# Mutations of a minibinder against a bacterial peptidase M24 domain protein

## The starting design

The target was a bacterial peptidase M24 domain-containing protein, and the binder was a helical miniprotein of 78 residues. All structures and outcomes described here are computed predictions, and none has been checked by experiment.

Target sequence: MDHYRAHKATTYHPPIVARNAHSGNPHYETGTGDDTAIRQDDLVLIDQWCKVDRPQSVYSDLTRMGYVGTEVPDRYAEVFAVVAAARDAAIACVREAFAEDRLLQGWEVDQACRDVIVEAGFGEAYIHRTGHSIGQEVHGNGANMDNLETHEQRRVMRNTCFSIEPGIYLPEFGIRSEVNVFVDGDGAVHVTGGPCQEAIVPILATN

Starting binder sequence: MDDDDEDDLEEVVEEFRKLMESGPDDPEEILEMFKGMLKKAKSLKGLIVRFFFFIDFFPELEPEAQKIFKDYWEKMDN

Predicted complex (target, then binder):
Amino acid sequence: MDHYRAHKATTYHPPIVARNAHSGNPHYETGTGDDTAIRQDDLVLIDQWCKVDRPQSVYSDLTRMGYVGTEVPDRYAEVFAVVAAARDAAIACVREAFAEDRLLQGWEVDQACRDVIVEAGFGEAYIHRTGHSIGQEVHGNGANMDNLETHEQRRVMRNTCFSIEPGIYLPEFGIRSEVNVFVDGDGAVHVTGGPCQEAIVPILATN
Amino acid sequence: MDDDDEDDLEEVVEEFRKLMESGPDDPEEILEMFKGMLKKAKSLKGLIVRFFFFIDFFPELEPEAQKIFKDYWEKMDN
């Protein structure tokens, strides 16, 4: 009956869509003034968030990438694959620590993510922290996933939520993938907001 | 130009909220409602917003939704 519905949410917020212009803005933000007209061959970033209907409701903040065309250009797909691998490395870092009942500091999660991007040759283009704490507000009071702006030594705790949002920002375009992670009271690690995006969506593809 | 020519994103959210809370369970009916939502789009951005909102809530219908979306995109882009 409800197998087609991914999740139930109590609060929905308008999504933000932005063209990824040639300027290569390192602090690319959705909803700025550069998204007035979407066209064929545009790379687009979609940022949306909602409050999930469950005890101790928290915000879910997600970023997805789309391409206005039938086939994603190889250069976009290659950079997205690095971003996705970095995202997955950060998630694995959290999962492994809690599976081993090991203390984990926020800087370690950022470093696991950042190392993937640096090893792929994009280190100079990864210019922000990997993620931030999420609470009853979009930004919570827990550990941030940060070894860039600060050396975050606070522990990643059970019953907390945080974002993992690596991005690579080149002069011509930027790519970001964002998911949220919740560590429950038993130490189980949940990626919230549906499955992680594995490839840029070719919006006009028939298959 | 005129603000009335822009998509009202709060209206989009409300339509999807109603679909999730009280909409049909049959996938064919869900896709017909999606077509109705796409018809309300005033811009290519408005089409994209509706498409991504839909696949976030109905990920298993993404292939069907994408075919429908492409038809509306082609009509509007011309």
């Amino acid at each position: 009956m409800d197998h087609y519905r991914a999740h139930k949410a109590t609060t929905y917020h308008p999504p933000i869509v932005a063209r990824n212009a040639h300027s290569g803005n390192p602090h690319y933000e959705t909803g700025t003034g550069d998204d007035t007209a979407i066209r064929q061959d545009d790379l687009v970033l979609i940022d949306q968030w909602c409050k999930v209907d469950r005890p101790q409701s928290v915000y879910s903040d997600l970023t997805r990438m789309g391409y206005v065309g039938t086939e994603v250009p190889d250069r976009y797909a290659e950079v997205f694959a690095v971003v996705a691998a970095a995202r997955d490395a950060a998630i694995a870092c959290v999962r492994e620590a809690f599976a081993e009942d090991r203390l984990l500091q926020g800087w370690e999660v950022d470093q696991a993510c950042r190392d993937v991007i640096v090893e792929a040759g994009f280190g100079e283009a990864y210019i922000h922290r990997t993620g931030h704490s999420i609470g009853q507000e979009v930004h919570g009071n827990g550990a941030n996933m940060d070894n860039l702006e600060t050396h975050e030594q606070r522990r990643v705790m059970r019953n907390t939520c945080f974002s993992i949002e690596p991005g690579i920002y080149l002069p011509e375009f930027g790519i970001r993938s964002e998911v949220n992670v919740f560590v429950d009271g038993d130490g189980a690690v949940h990626v919230t907001g549906g499955p992680c995006q594995e490839a840029i969506v070719p919006i006009l593809a028939t298959n | 130009m005129d603000d009335d020519d822009e998509d009202d994103l709060e209206e989009v959210v409300e339509e999807f909220r109603k679909l999730m809370e009280s909409g049909p369970d049959d996938p064919e009916e869900i896709l017909e409602m999606f077509k109705g939502m796409l018809k309300k789009a005033k811009s290519l951005k408005g089409l994209i917003v509706r498409f991504f909102f839909f696949i976030d809530f109905f990920p298993e219908l993404e292939p069907e939704a994408q075919k429908i979306f492409k038809d509306y995109w082609e009509k509007m882009d011309n």

Binder helix 3 lay across a largely hydrophobic surface that included target I38, I46, V201 and I203. On the same helix, binder D56 formed a hydrogen bond with target Q48 and a salt bridge with target R64. Helix 4 ran along the target's C-terminal tail, while helix 1 and nearby loops met its N-terminal region, including Y4, R5 and Y12. Every mutation below was made in the binder.

## Helix 3 and the hydrophobic surface

The first candidate carried F52M in helix 3, where the phenylalanine packed against target I46, G66, V201 and I203. The F52M variant was predicted to bind more tightly than the starting design, and it became the best design so far. Methionine kept I46, V201 and I203 but not G66, and binder I55 now reached target V201. A long, flexible side chain may have fitted this surface more easily than a rigid ring.

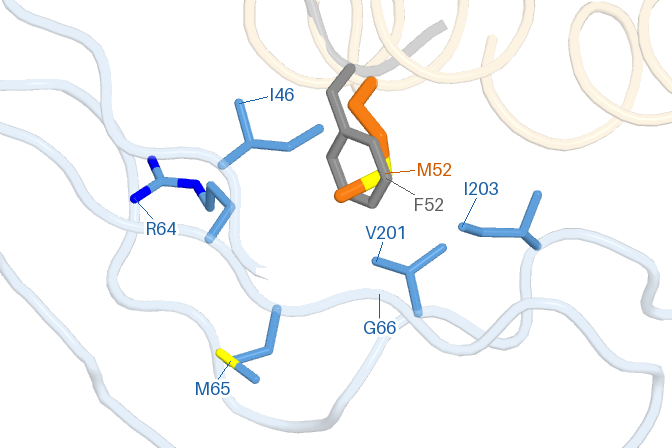
F52M with target I46, G66, V201 and I203, showing the old side chain in gray, the new one in orange and target residues in blue. Here and below, any dashes link polar atoms that lie close in one sampled model; some don't hold up in repeat predictions, and the text doesn't count them.

One turn away, I48V shortened a side chain that touched target I38 and I203. The predicted result was an improvement, and the mutation was kept. Valine contacted only I38, but binder F51 gained target V201, and binder M52 gained target R64 and G66. Removing a methyl group perhaps let the rest of helix 3 settle closer.

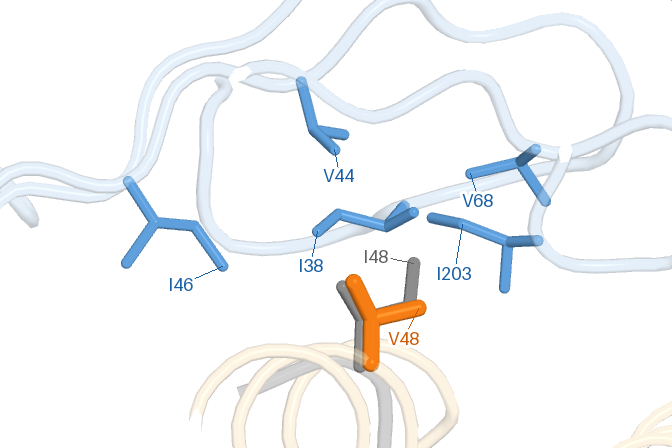
I48V with target I38, V44, I46, V68 and I203.

## Helices 1 and 3 beside target P14, V17 and I46

E10H replaced a helix 1 glutamate that by then rested against target P14. With histidine there, the modelled complex was about as stable as that of the best design so far, and the mutation was dropped. Histidine touched the same proline, suggesting that the negative charge mattered little.

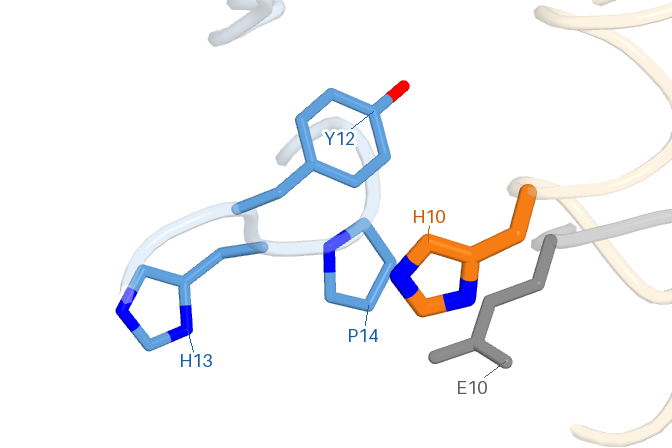
E10H with target Y12, H13 and P14.

K45H altered a helix 3 lysine lying against target V17 and I38. Predicted affinity held steady, so lysine stayed. Histidine kept I38 and exchanged V17 for T36, apparently an even trade.

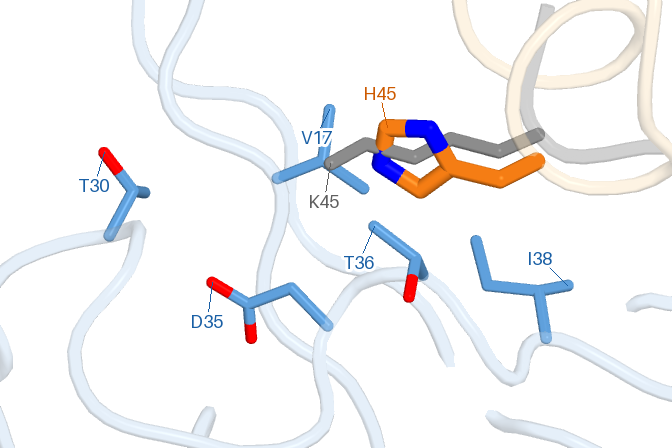
K45H with target V17, T36 and I38.

M52V changed the methionine that now spanned target I46, R64, G66, V201 and I203. Binding was predicted to weaken sharply, and the candidate was discarded. It could not be placed on the target with confidence. Valine probably lacked the reach that both methionine and phenylalanine had, and its branching also suits a helix less well.

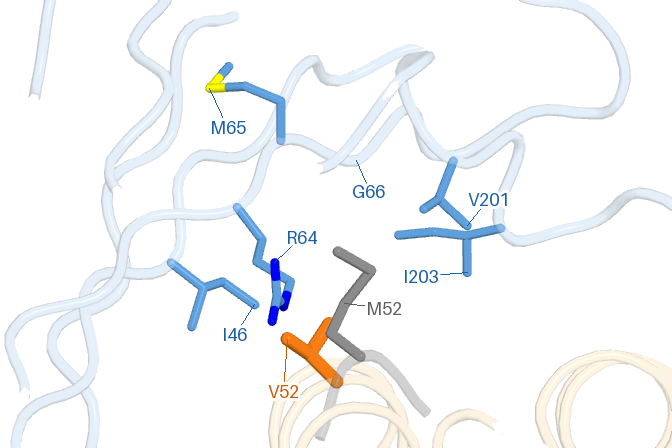
M52V with target I46, R64, G66, V201 and I203.

## Helix 4 and the target's tail

The next candidate combined P59R, E62S and K70M. Binder P59, in the loop before helix 4, touched target P195. Within the helix, E62 grazed target V201 and K70 lay against target T206. The modelled association deteriorated greatly, and none of the mutations was kept. No reliable bound arrangement emerged, and the loss could not be assigned to any one change.

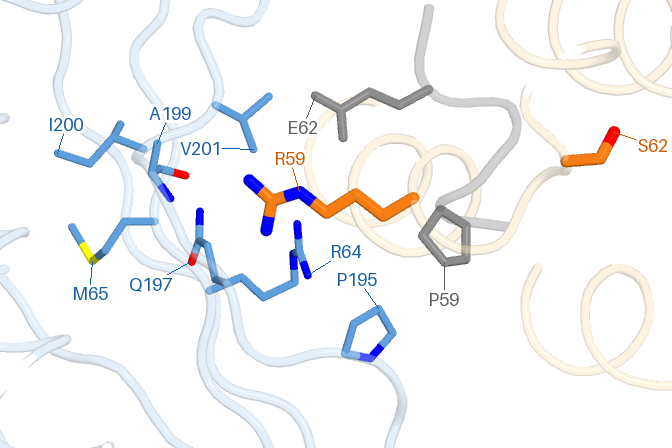
P59R and E62S, with the variant laid onto the earlier design's pose, near target R64, P195, Q197 and V201.

P63K replaced a proline early in helix 4 that only brushed target N207. This variant was predicted to bind more tightly and became the best design so far. Lysine touched N207 just as lightly, while binder Q66 regained target A205 and binder E10 lost target P14. These small shifts did not clearly explain the gain, although removing the proline may have altered how helix 4 began.

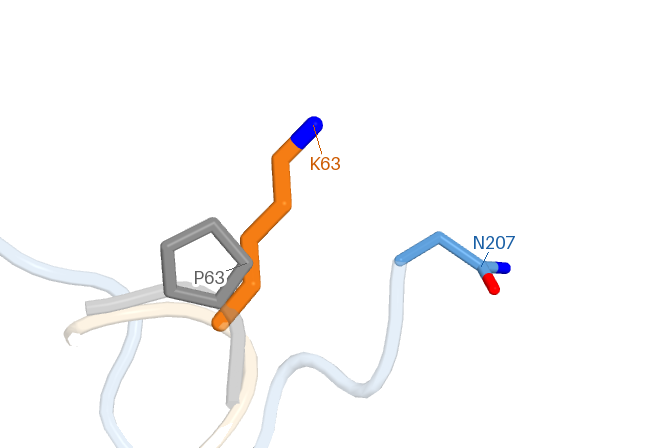
P63K with target N207.

## The target's N-terminal region and Q48

E10F put an aromatic ring in place of the helix 1 glutamate, now scarcely in contact with target P14. The predicted effect was neutral, and the mutation was not adopted. Phenylalanine packed against target Y12, H13 and P14, so wider contact with this loop did not itself bring a benefit.

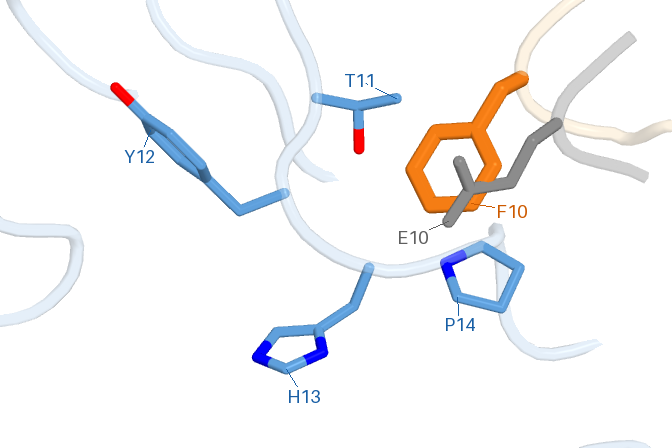
E10F with target Y12, H13 and P14.

F53L changed a helix 3 residue that packed against target P15 and Q48. The complex was computed to be about as stable as before, and phenylalanine was retained. Leucine kept Q48 but lost P15, which suggested that this contact with the proline was dispensable.

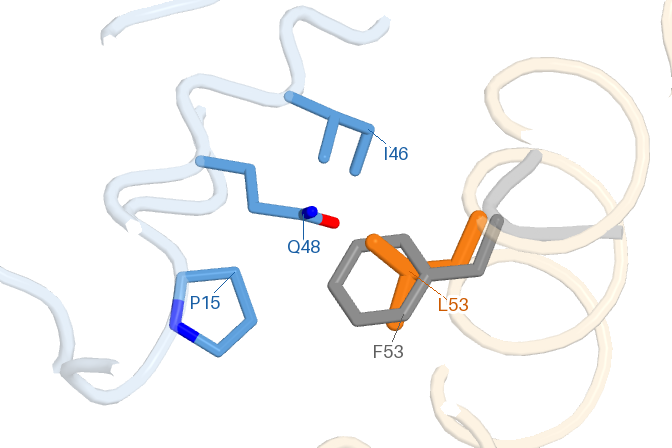
F53L with target P15, I46 and Q48.

G23D lay in the loop after helix 1, where the glycine backbone formed a hydrogen bond with target R5. Expected affinity was essentially unchanged, and glycine stayed. Aspartate made no lasting contact with the target, despite its charge being opposite to that of R5. The lost hydrogen bond seemed to matter little, or was offset by new contacts from binder E10 and K63.

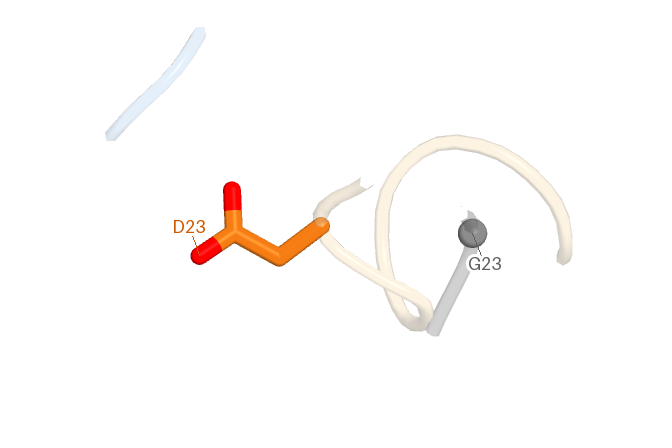
G23D, with the old binder laid onto the new pose and no target residue close enough to be drawn.

L9M replaced a helix 1 leucine resting on target P15. Binding was predicted to persist at about the same strength, and the mutation was set aside. Methionine reached P14 as well as P15, and either hydrophobic side chain seemed adequate there.

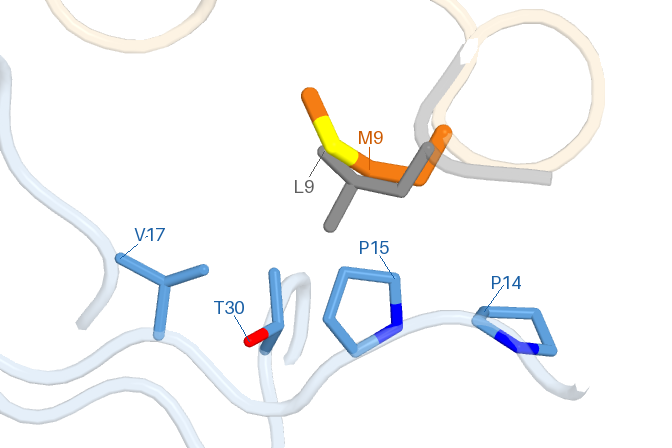
L9M with target P14, P15 and V17.

V13S made another helix 1 neighbour of target P15 small and polar. The modelled association held, and valine was kept. Serine gave up the proline contact and formed a hydrogen bond with target Q48, the gain perhaps balancing the loss.

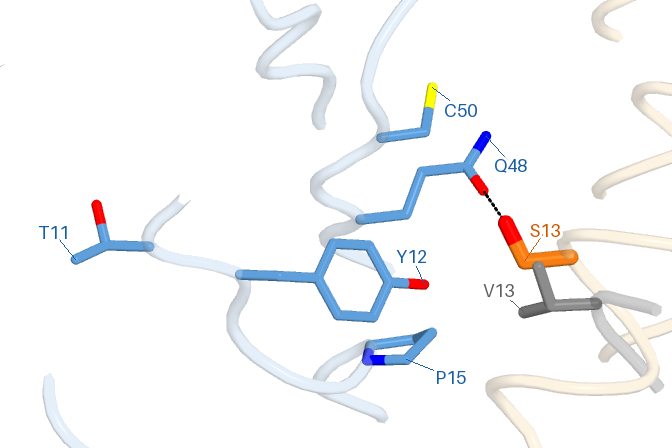
V13S with target Y12, P15 and Q48.

## Around target V68, I203 and L204

V13H, Q66L and W73F were introduced together. Binder V13 touched target P15. In helix 4, Q66 formed a hydrogen bond with the backbone of target P202 and packed against A205, while W73 covered target R39, Q40, V68 and L204. The variant was predicted to bind far less tightly than the best design so far and was rejected.

Histidine kept P15, added C50 and formed a hydrogen bond with Q48. Leucine touched I203, but its side chain could not replace the bond to P202, and phenylalanine retained only L204. Binder M52 also lost target I203. The helix 4 losses were a plausible cause, though no mutation was tested alone.

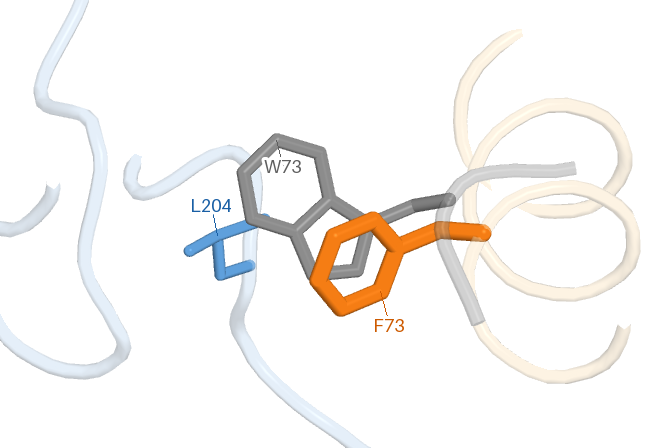
W73F, with the old binder laid onto the new pose, beside target L204.

V48I restored the original residue in helix 3, where valine touched target I38. The prediction was a setback, so valine remained. Isoleucine contacted V68 and I203 in addition to I38, yet fared worse. This agreed with the earlier I48V result and suggested that the extra bulk hindered the seating of the helix.

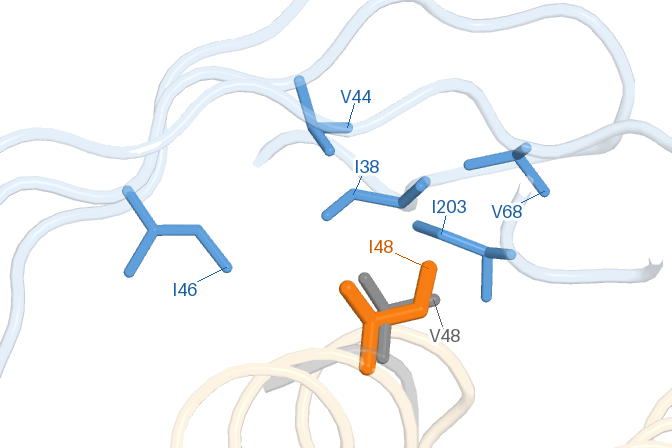
V48I with target I38, V68 and I203.

## The loop after helix 3

E60Q removed the charge from a loop residue that by then had no persistent contact with the target. The modelled complex was about as stable as before, and the mutation was dropped. Glutamine packed against target Y4, a contact apparently too peripheral to matter.

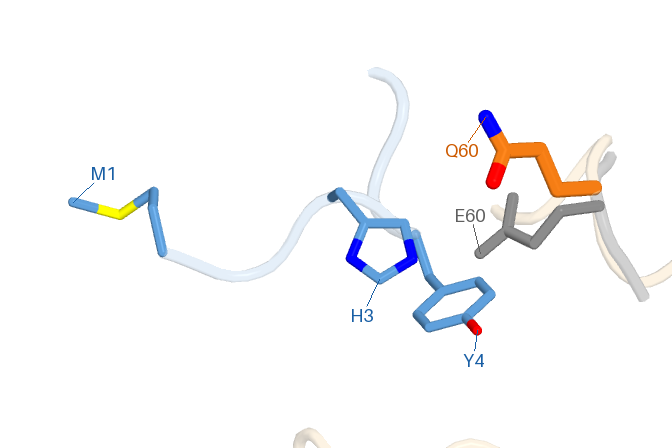
E60Q with target M1, H3 and Y4.

## The surface around target I38 and I203

V48W placed tryptophan at the helix 3 position where valine met target I38. Predicted affinity fell steeply, and valine was again retained. No trustworthy complex was obtained. Since even isoleucine was disfavored, the much larger indole ring probably had no room.

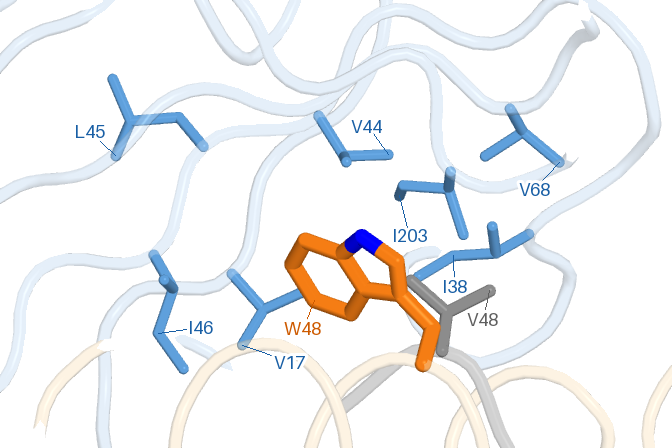
V48W with target I38, V44, I46, V68 and I203.

Another candidate combined E6R, E11A and F69I. Neither helix 1 glutamate contacted the target consistently, whereas F69 in helix 4 packed against target I203 and L204. Binding was predicted to strengthen, and all three mutations were carried forward.

Binder R6 and A11 made no steady contact either, and I69 kept only I203. Binder M1 newly packed against target T30 and G31 and formed a backbone hydrogen bond with G31. That contact, the smaller residue at 69 or the binder's reduced negative charge may have helped, but their contributions could not be separated.

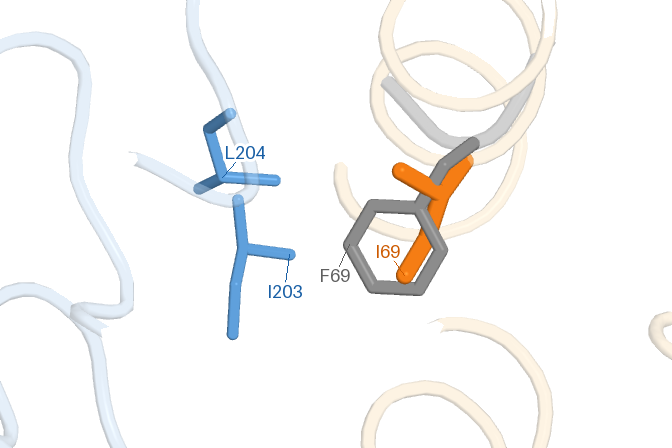
F69I with target I203 and L204.

## The resulting design

The best design overall carried E6R, E11A, I48V, F52M, P63K and F69I. It was predicted to bind far better than the starting design, and its interface was modelled with confidence.

Final binder sequence: MDDDDRDDLEAVVEEFRKLMESGPDDPEEILEMFKGMLKKAKSLKGLVVRFMFFIDFFPELEKEAQKIIKDYWEKMDN

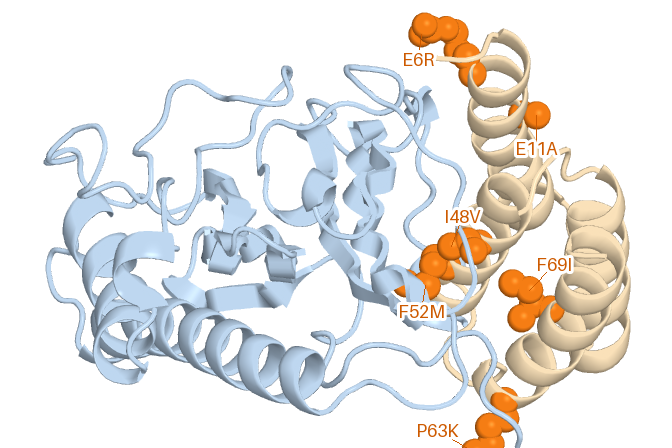
The whole final complex, with the target in pale blue, the binder in pale orange and side chains that differ from the start as orange spheres.

## What this target wants from a binder

The predictions favor a helix fitted closely to target I38, I46, V201 and I203, with side chains of the appropriate size. Binder position 52 prefers long, flexible methionine to phenylalanine and tolerates valine poorly. Position 48 prefers small valine, so isoleucine and especially tryptophan are best avoided. Binder F51 and I55 complete this hydrophobic face, and D56 pairs with target Q48 and R64, although these residues were never varied.

Along the target's tail, the predictions favor lysine over proline at binder position 63 and are compatible with isoleucine at 69. It appears prudent to keep the hydrogen bond from binder Q66 and the broad ring of W73, and to avoid combining P59R, E62S and K70M, though that evidence comes only from grouped mutations. Binder positions 9, 10, 13, 23, 45, 53 and 60 accepted single changes with little predicted effect. Added contacts were a poor guide throughout, and the models instead favored a good fit at the hydrophobic center.